Student: The target is a putative amino acid metabolism protein from Carnobacteriaceae: MALLQKDHLDGANDWYRMNPSAKKYALRDNGFEETKNGNFQFSRDLEIGKPTSPKLKITISSDLKSLKMSAVTANGLRSVNLYKNDKTAEAREKAEYLLSDFVESNIVEKAND

The starting binder is this nanobody: QVQLVESGGGLVQAGGSLRLSCAASGFTISKAILAWYRQAPGKEREWVAAISSDGDYIKYADSVKGRFTISRDNAKNTVYLQMNSLKPEDTAVYYCYVFRRRDYWGQGTQVTVSA

Here is the predicted structure of the unmutated complex.
Amino acid sequence: MALLQKDHLDGANDWYRMNPSAKKYALRDNGFEETKNGNFQFSRDLEIGKPTSPKLKITISSDLKSLKMSAVTANGLRSVNLYKNDKTAEAREKAEYLLSDFVESNIVEKAND
Amino acid sequence: QVQLVESGGGLVQAGGSLRLSCAASGFTISKAILAWYRQAPGKEREWVAAISSDGDYIKYADSVKGRFTISRDNAKNTVYLQMNSLKPEDTAVYYCYVFRRRDYWGQGTQVTVSA
């Protein structure tokens, strides 16, 4: 999938871009794994106490200048709009928490401007 | 580094109560999403309770609803599990868990409930 200069989760008001200070070692320390193509991927279940849950997925380019993010079903095959209704409220809260944590860790920054 | 240290386990008679504590270091629990899990001998680790980052969302497994209460004390950076009306079926190692970019687990504290 195409990596972008900024991206957001479907339905979300907040947009994000790469923090210019991000470093590869910081990505590894923050739960990203390097792919064989040199990109970095993060994947995290968004609901506690369930055998399957939506996942937050983030891919970052090898040059650390572009990204893509999505919420997907547990098997990864379909997009999930976490903001459509309250059925996904737990997953939405956890996705926002993770993104805020990535902002605090200087991996990404808000790009609402 | 994230560390979670459980305490408060022990031996208790059925019908009794225990309060488990999980002291956190390396992060501030006020914005964290926290849970307790347990693992009985010969069984898979199972989720028990969770509390959201702002405390608005608290969930319990059906087997413990009405008997267990999860809470936190942000000043002490500690999460608690108050366990009342304990049953022999509650015998397990109880693990503190924090939801972050990765799974973080404590080492566990043993709870044994005798008939």

Where do they meet?

Tutor: On a largely helical target surface that includes Glu90, Glu93, Lys94, Tyr97, Leu98 and Asp101, with Arg44 on a strand and Ile48 in a loop. All structures and binding effects here come from computation, not measurement. Numbering is sequential along each chain, not by an antibody scheme. Each variant is compared with the baseline, the best design so far.

Student: What about aspartate in place of the binder's Ser53 and valine in place of its Phe99?

Tutor: Ser53, in CDR2, hydrogen-bonds to the target's Glu93. Phe99, in CDR3, packs against the target's Arg44, Leu46, Ile48, Lys94, Tyr97 and Leu98. Together the edits are predicted to be very harmful, leaving no reliable pose. Charge repulsion, lost packing or both could be responsible.

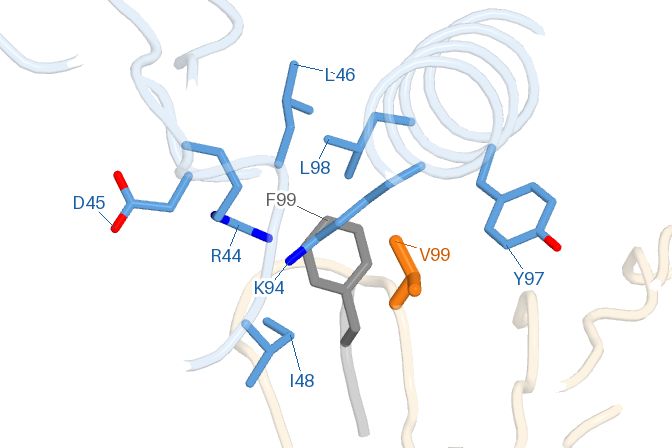
Valine in place of Phe99 near the target's Arg44, Tyr97 and Leu98, with the old side chain gray, the new one orange and target residues blue. The close-ups each come from a single predicted structure, whose polar contacts are dashed; a bond that most other predictions lack is treated as absent in the text.

Student: And asparagine in place of Asp103?

Tutor: That CDR3 aspartate forms a salt bridge with the target's Arg44. The edit is expected to hurt badly, and no dependable complex emerges. Asparagine has a similar shape but is neutral, so the charge probably matters.

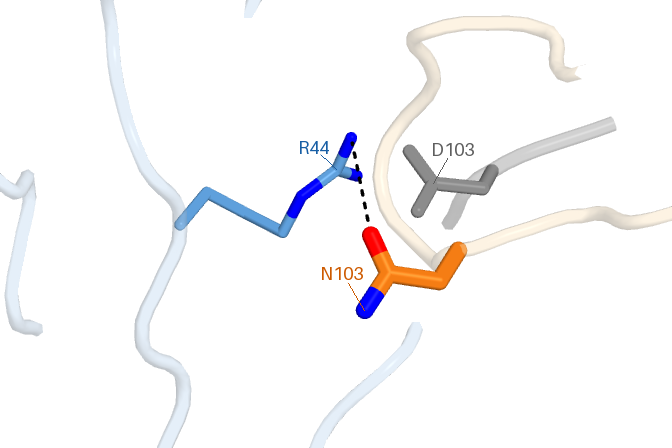
Asparagine in place of Asp103, with the target's Arg44.

Student: How does glutamine in place of Ser52 fare?

Tutor: This CDR2 serine hydrogen-bonds to the target's Glu93. The edit is predicted to be helpful, and the variant becomes the baseline. Glutamine only grazes the target's Glu90, Glu93 and Lys94, but the binder's Arg100 and Arg101 gain salt bridges to the target's Glu104, while some hydrogen bonds disappear. The benefit may come from a resettled interface.

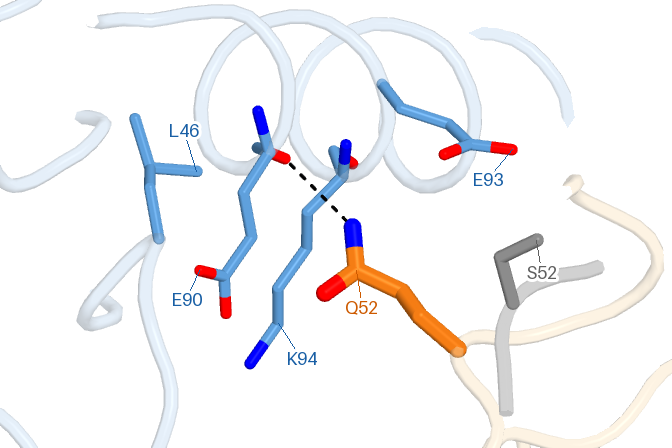
Glutamine in place of Ser52, with the target's Glu90, Glu93 and Lys94.

Student: Suppose we put histidine in place of Lys59 and glutamate in place of Asp103.

Tutor: Lys59, in CDR2, forms a salt bridge with the target's Glu90 and a hydrogen bond to its Ile48 backbone, though it lies near the target's like-charged Lys50. Asp103 pairs with the target's Arg44. This combination is predicted to be severely harmful, with no trustworthy pose. Two salt bridges are at stake, so neither edit can be singled out.

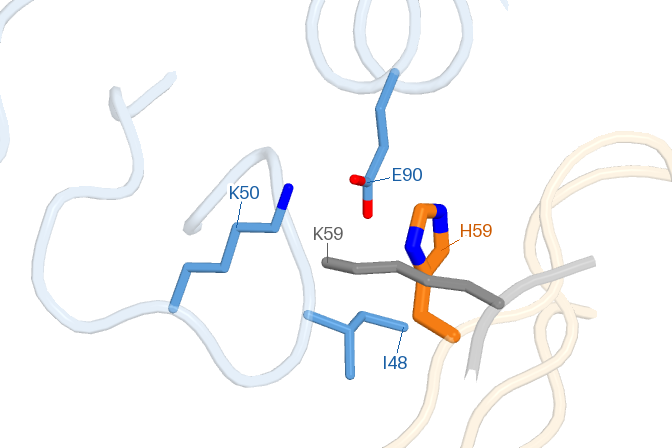
Histidine in place of Lys59, with the target's Ile48, Lys50 and Glu90.

Student: What does serine in place of Asp54 do?

Tutor: Asp54, in CDR2, has no lasting contact with the target. The edit is expected to hurt. Serine brushes the target's Glu93, and the binder's Arg100 and Arg101 lose their bridges to the target's Glu104. Any effect is presumably indirect.

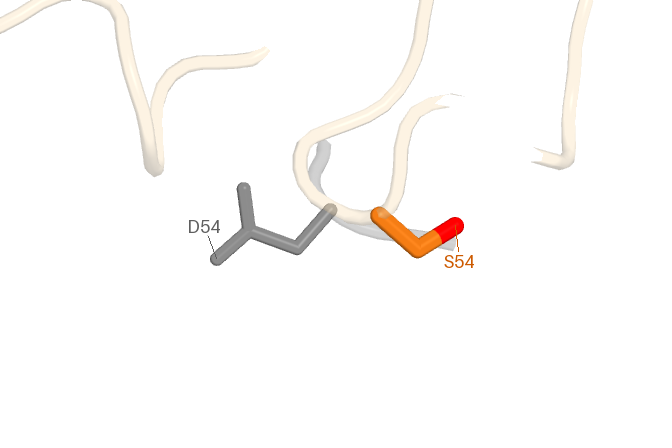
Serine in place of Asp54, with the old binder overlaid on the new pose and no target residue close enough to draw.

Student: And threonine in place of Asp103?

Tutor: The aspartate still pairs with the target's Arg44. Replacing it is predicted to be very harmful, and the placement becomes uncertain. Like asparagine, threonine can hydrogen-bond but offers no negative charge, which seems to be what this position needs.

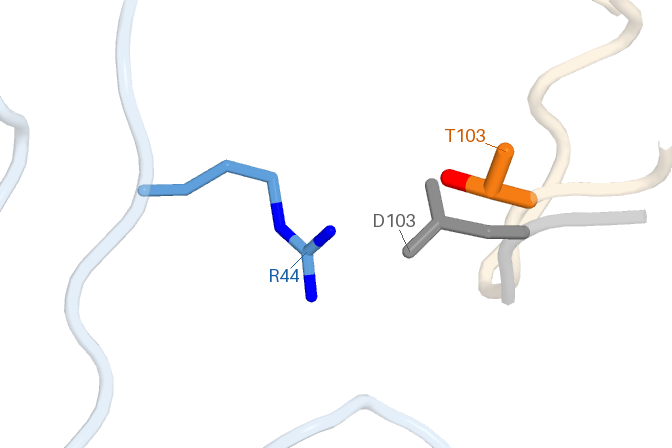
Threonine in place of Asp103, with the target's Arg44.

Student: What about histidine in place of Arg102?

Tutor: This CDR3 arginine hydrogen-bonds to the backbone of the target's Arg28, and packs and forms a salt bridge with its Asp29. The edit is expected to hurt greatly, leaving no convincing pose. Shorter and mostly neutral, histidine probably cannot keep those links.

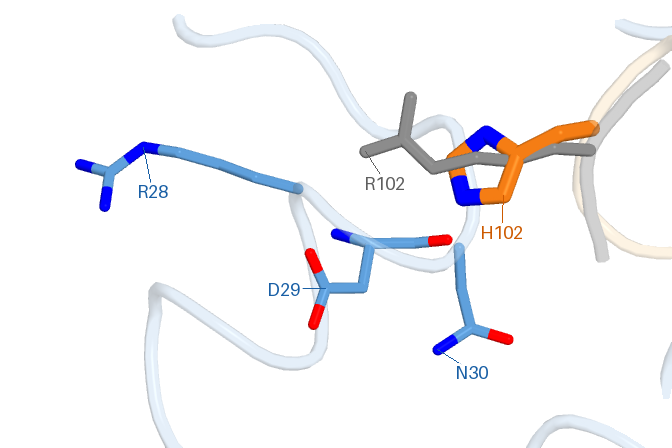
Histidine in place of Arg102, overlaid on the earlier pose beside the target's Arg28, Asp29 and Asn30.

Student: How about serine in place of Asp56 with phenylalanine in place of Tyr57?

Tutor: Both are in CDR2. Asp56 makes no consistent contact, while Tyr57 rests on the target's Ala89, Glu90 and Glu93. The pair is predicted to be harmful. Serine skims the target's Glu93, phenylalanine packs only on its Glu90, and the bridges from the binder's Arg100 and Arg101 to the target's Glu104 vanish. This variant alone cannot apportion the blame.

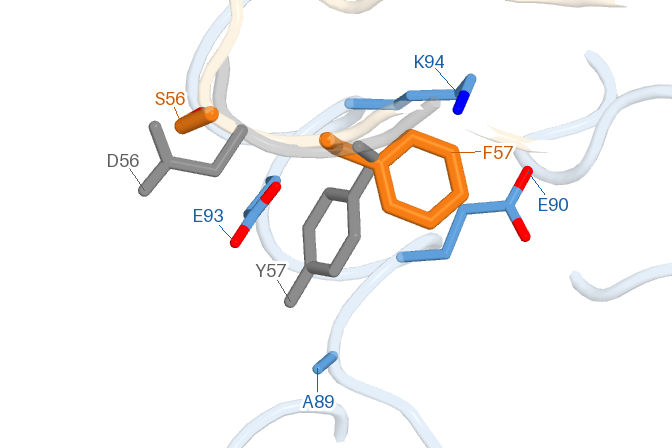
Serine in place of Asp56 and phenylalanine in place of Tyr57, with the target's Ala89, Glu90 and Glu93.

Student: What happens with glycine in place of Phe99?

Tutor: The ring now lies against the target's Arg44, Tyr97 and Leu98. Removing it is expected to hurt severely, and no reliable pose remains. Glycine likely leaves that patch unfilled and may loosen the loop.

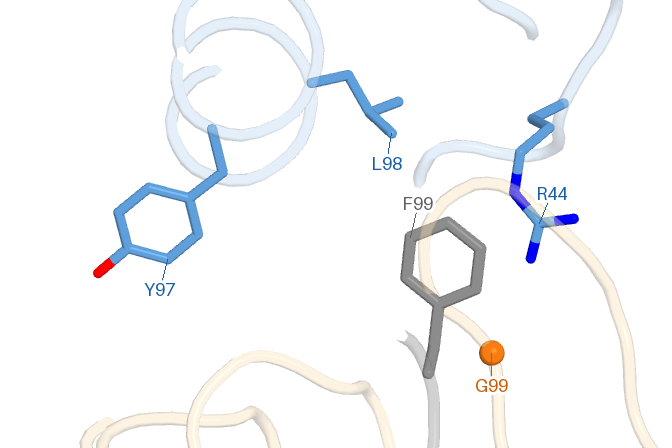
Glycine in place of Phe99, with the target's Arg44, Tyr97 and Leu98.

Student: And phenylalanine in place of Tyr57 by itself?

Tutor: The tyrosine packs against the target's Ala89, Glu90 and Glu93. This edit is predicted to be helpful and joins the baseline. Phenylalanine packs only on the target's Glu93, so the contacts don't explain the gain. The hydroxyl appears dispensable, and the earlier pair's setback points to the Asp56 edit, at least in that combination.

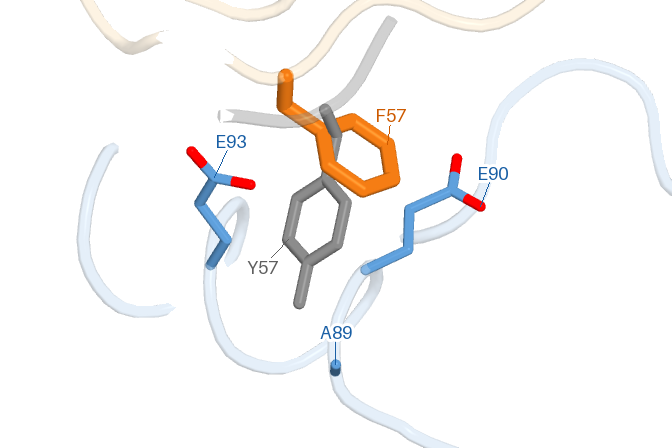
Phenylalanine in place of Tyr57, with the target's Ala89, Glu90 and Glu93.

Student: What about leucine in place of Arg100?

Tutor: Arg100, in CDR3, forms salt bridges with the target's Asp101 and Glu104. The edit is predicted to be highly harmful. Leucine makes only glancing contact with the target's Tyr97, and the binder's Lys31 also loses its bridge to the target's Glu104. A hydrocarbon side chain seems ill suited to this acidic stretch.

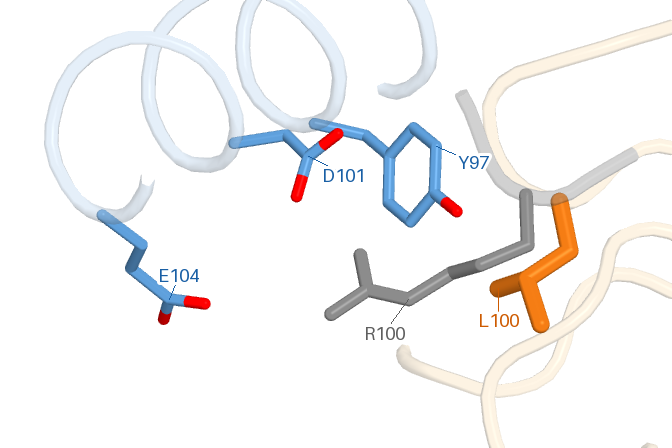
Leucine in place of Arg100, with the target's Tyr97, Asp101 and Glu104.

Student: How does isoleucine in place of Phe99 do?

Tutor: Phenylalanine covers the target's Arg44, Tyr97 and Leu98. The swap is expected to hurt badly, giving no credible pose. Hydrophobicity alone is apparently insufficient, and the broad, flat ring may be what fits.

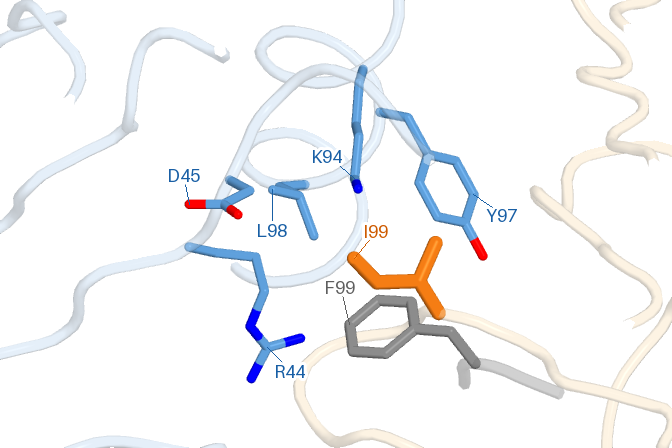
Isoleucine in place of Phe99, with the target's Arg44, Tyr97 and Leu98.

Student: And histidine in place of Lys59 alone?

Tutor: Lysine packs on the target's Ile48 and Glu90, hydrogen-bonding to the former's backbone and pairing with the latter's charge. The edit is predicted to be harmful. Histidine packs and hydrogen-bonds with the target's Glu90, but the salt bridge and the Ile48 contacts go. Lysine's reach and charge probably let it serve both partners.

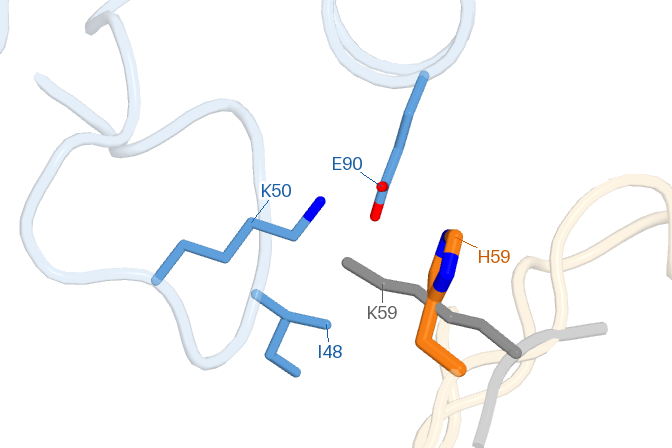
Histidine in place of Lys59, with the target's Ile48, Lys50 and Glu90.

Student: What about serine in place of Gln52, plus glutamate in place of Asp103?

Tutor: Gln52 lightly touches the target's Glu90 and Lys94, and Asp103 bridges to its Arg44. The pair is expected to hurt greatly, with no dependable pose. Serine undoes an earlier gain, and glutamate may be too long despite its charge, though that edit never appears alone.

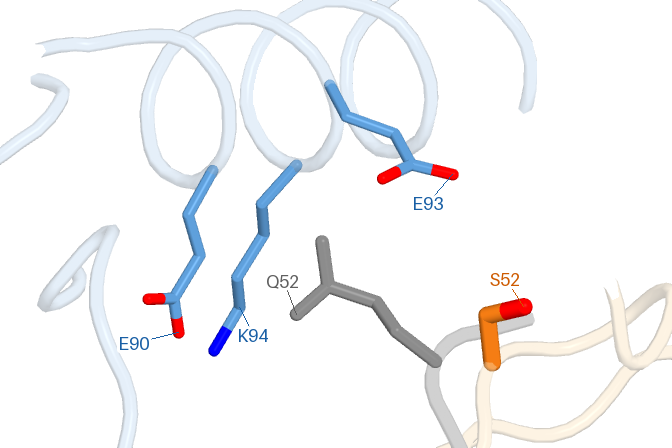
Serine in place of Gln52, overlaid on the earlier pose beside the target's Glu90, Glu93 and Lys94.

Student: Take threonine in place of Phe99 with tyrosine in place of Arg101.

Tutor: Phe99 packs on the target's Arg44, Tyr97 and Leu98. Arg101, also in CDR3, rests on the target's Asn30 and hydrogen-bonds to its Ser105. These edits are predicted to be very harmful, and no placement is convincing. Losing the phenylalanine could suffice, so we learn little about the tyrosine.

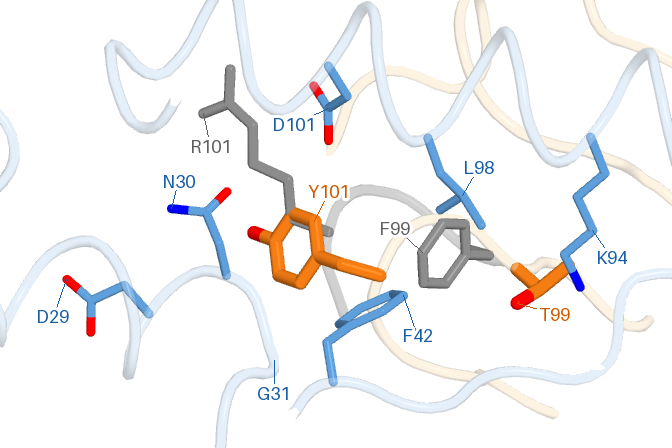
Threonine in place of Phe99 and tyrosine in place of Arg101, with the target's Asn30, Phe42, Leu98 and Asp101.

Student: And proline in place of Arg102?

Tutor: The arginine hydrogen-bonds to the target's Arg28 backbone and packs on its Asp29. Proline is expected to hurt severely, leaving the pose unresolved. Like histidine, it lacks arginine's long, charged side chain, and it may also distort CDR3.

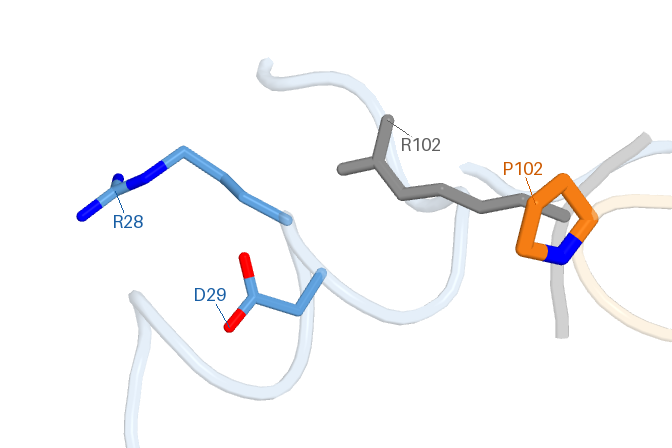
Proline in place of Arg102, with the target's Arg28 and Asp29.

Student: What about serine in place of Asp54 with glycine in place of Arg101?

Tutor: Asp54 has no steady partner, while Arg101 contacts the target's Asn30 and Ser105. Together the edits are predicted to be helpful, and both enter the baseline. Serine makes no lasting contact, and glycine just grazes the target's Tyr97, Leu98 and Asp101. The binder's Ala32 gains a backbone hydrogen bond to the target's Tyr97, and Gln52 now packs on the target's Glu90 and hydrogen-bonds to its Glu93, though a few other contacts are lost. Glycine may let the loop settle differently. The serine edit was expected to hurt on an earlier baseline, but glycine never appears alone, so the credit stays with the pair.

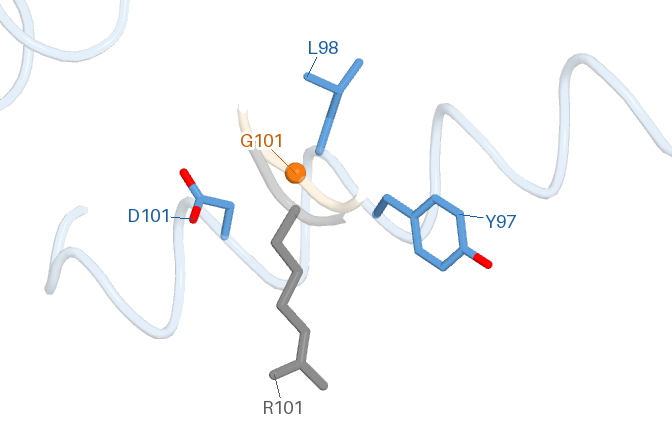
Glycine in place of Arg101, with the old binder overlaid on the new pose beside the target's Tyr97, Leu98 and Asp101.

Student: And leucine in place of Arg100 on this baseline?

Tutor: Here the arginine packs on the target's Tyr97, without salt bridges. The edit is expected to hurt, though less than before. Leucine packs on the same tyrosine, so the contacts don't explain the loss. A general attraction to the nearby acids might account for both results.

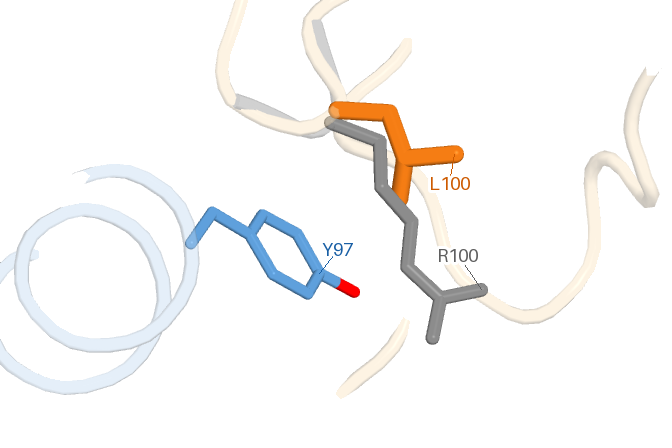
Leucine in place of Arg100, with the target's Tyr97.

Student: Which design is best overall?

Tutor: The one with glutamine in place of Ser52, serine in place of Asp54, phenylalanine in place of Tyr57 and glycine in place of Arg101. It is predicted to be far better than the start, with a confidently modelled interface: QVQLVESGGGLVQAGGSLRLSCAASGFTISKAILAWYRQAPGKEREWVAAIQSSGDFIKYADSVKGRFTISRDNAKNTVYLQMNSLKPEDTAVYYCYVFRGRDYWGQGTQVTVSA

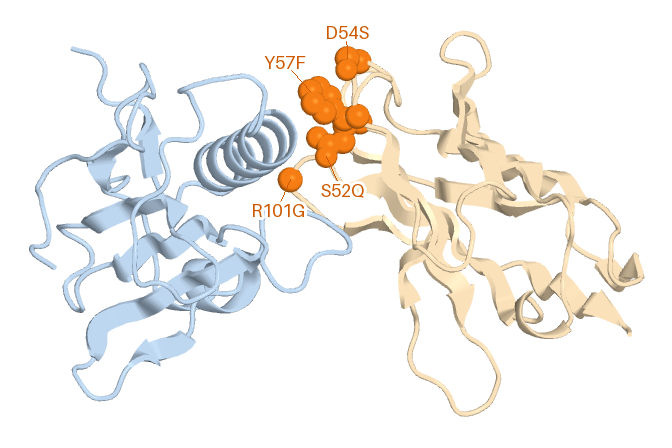
The whole final complex, with the target pale blue, the binder pale orange and side chains that differ from the start as orange spheres.

Student: So what does this target want from a binder?

Tutor: The predictions favor a hydrophobic core ringed by charge pairs. The binder's Phe99 and Ile33 cover the target's Lys94 and Tyr97, with Phe99 also reaching Leu98, while framework Trp47 rests on the target's Ile48. Around them, the favored binder residues are aspartate at 103 for the target's Arg44, lysine at 59 for its Glu90 and Ile48 backbone, and arginine at 100 and 102. Arg102 ends up contacting the target's Asp101 and Ser105.

In CDR2, the predictions favor glutamine at 52, which finally hydrogen-bonds to the target's Glu93 alongside the binder's Ser53, and phenylalanine at 57. Glycine at 101 is supported only together with serine at 54. They argue against shrinking the binder's Phe99, neutralizing its Asp103 or trading away the long, positive side chains at 59, 100 and 102.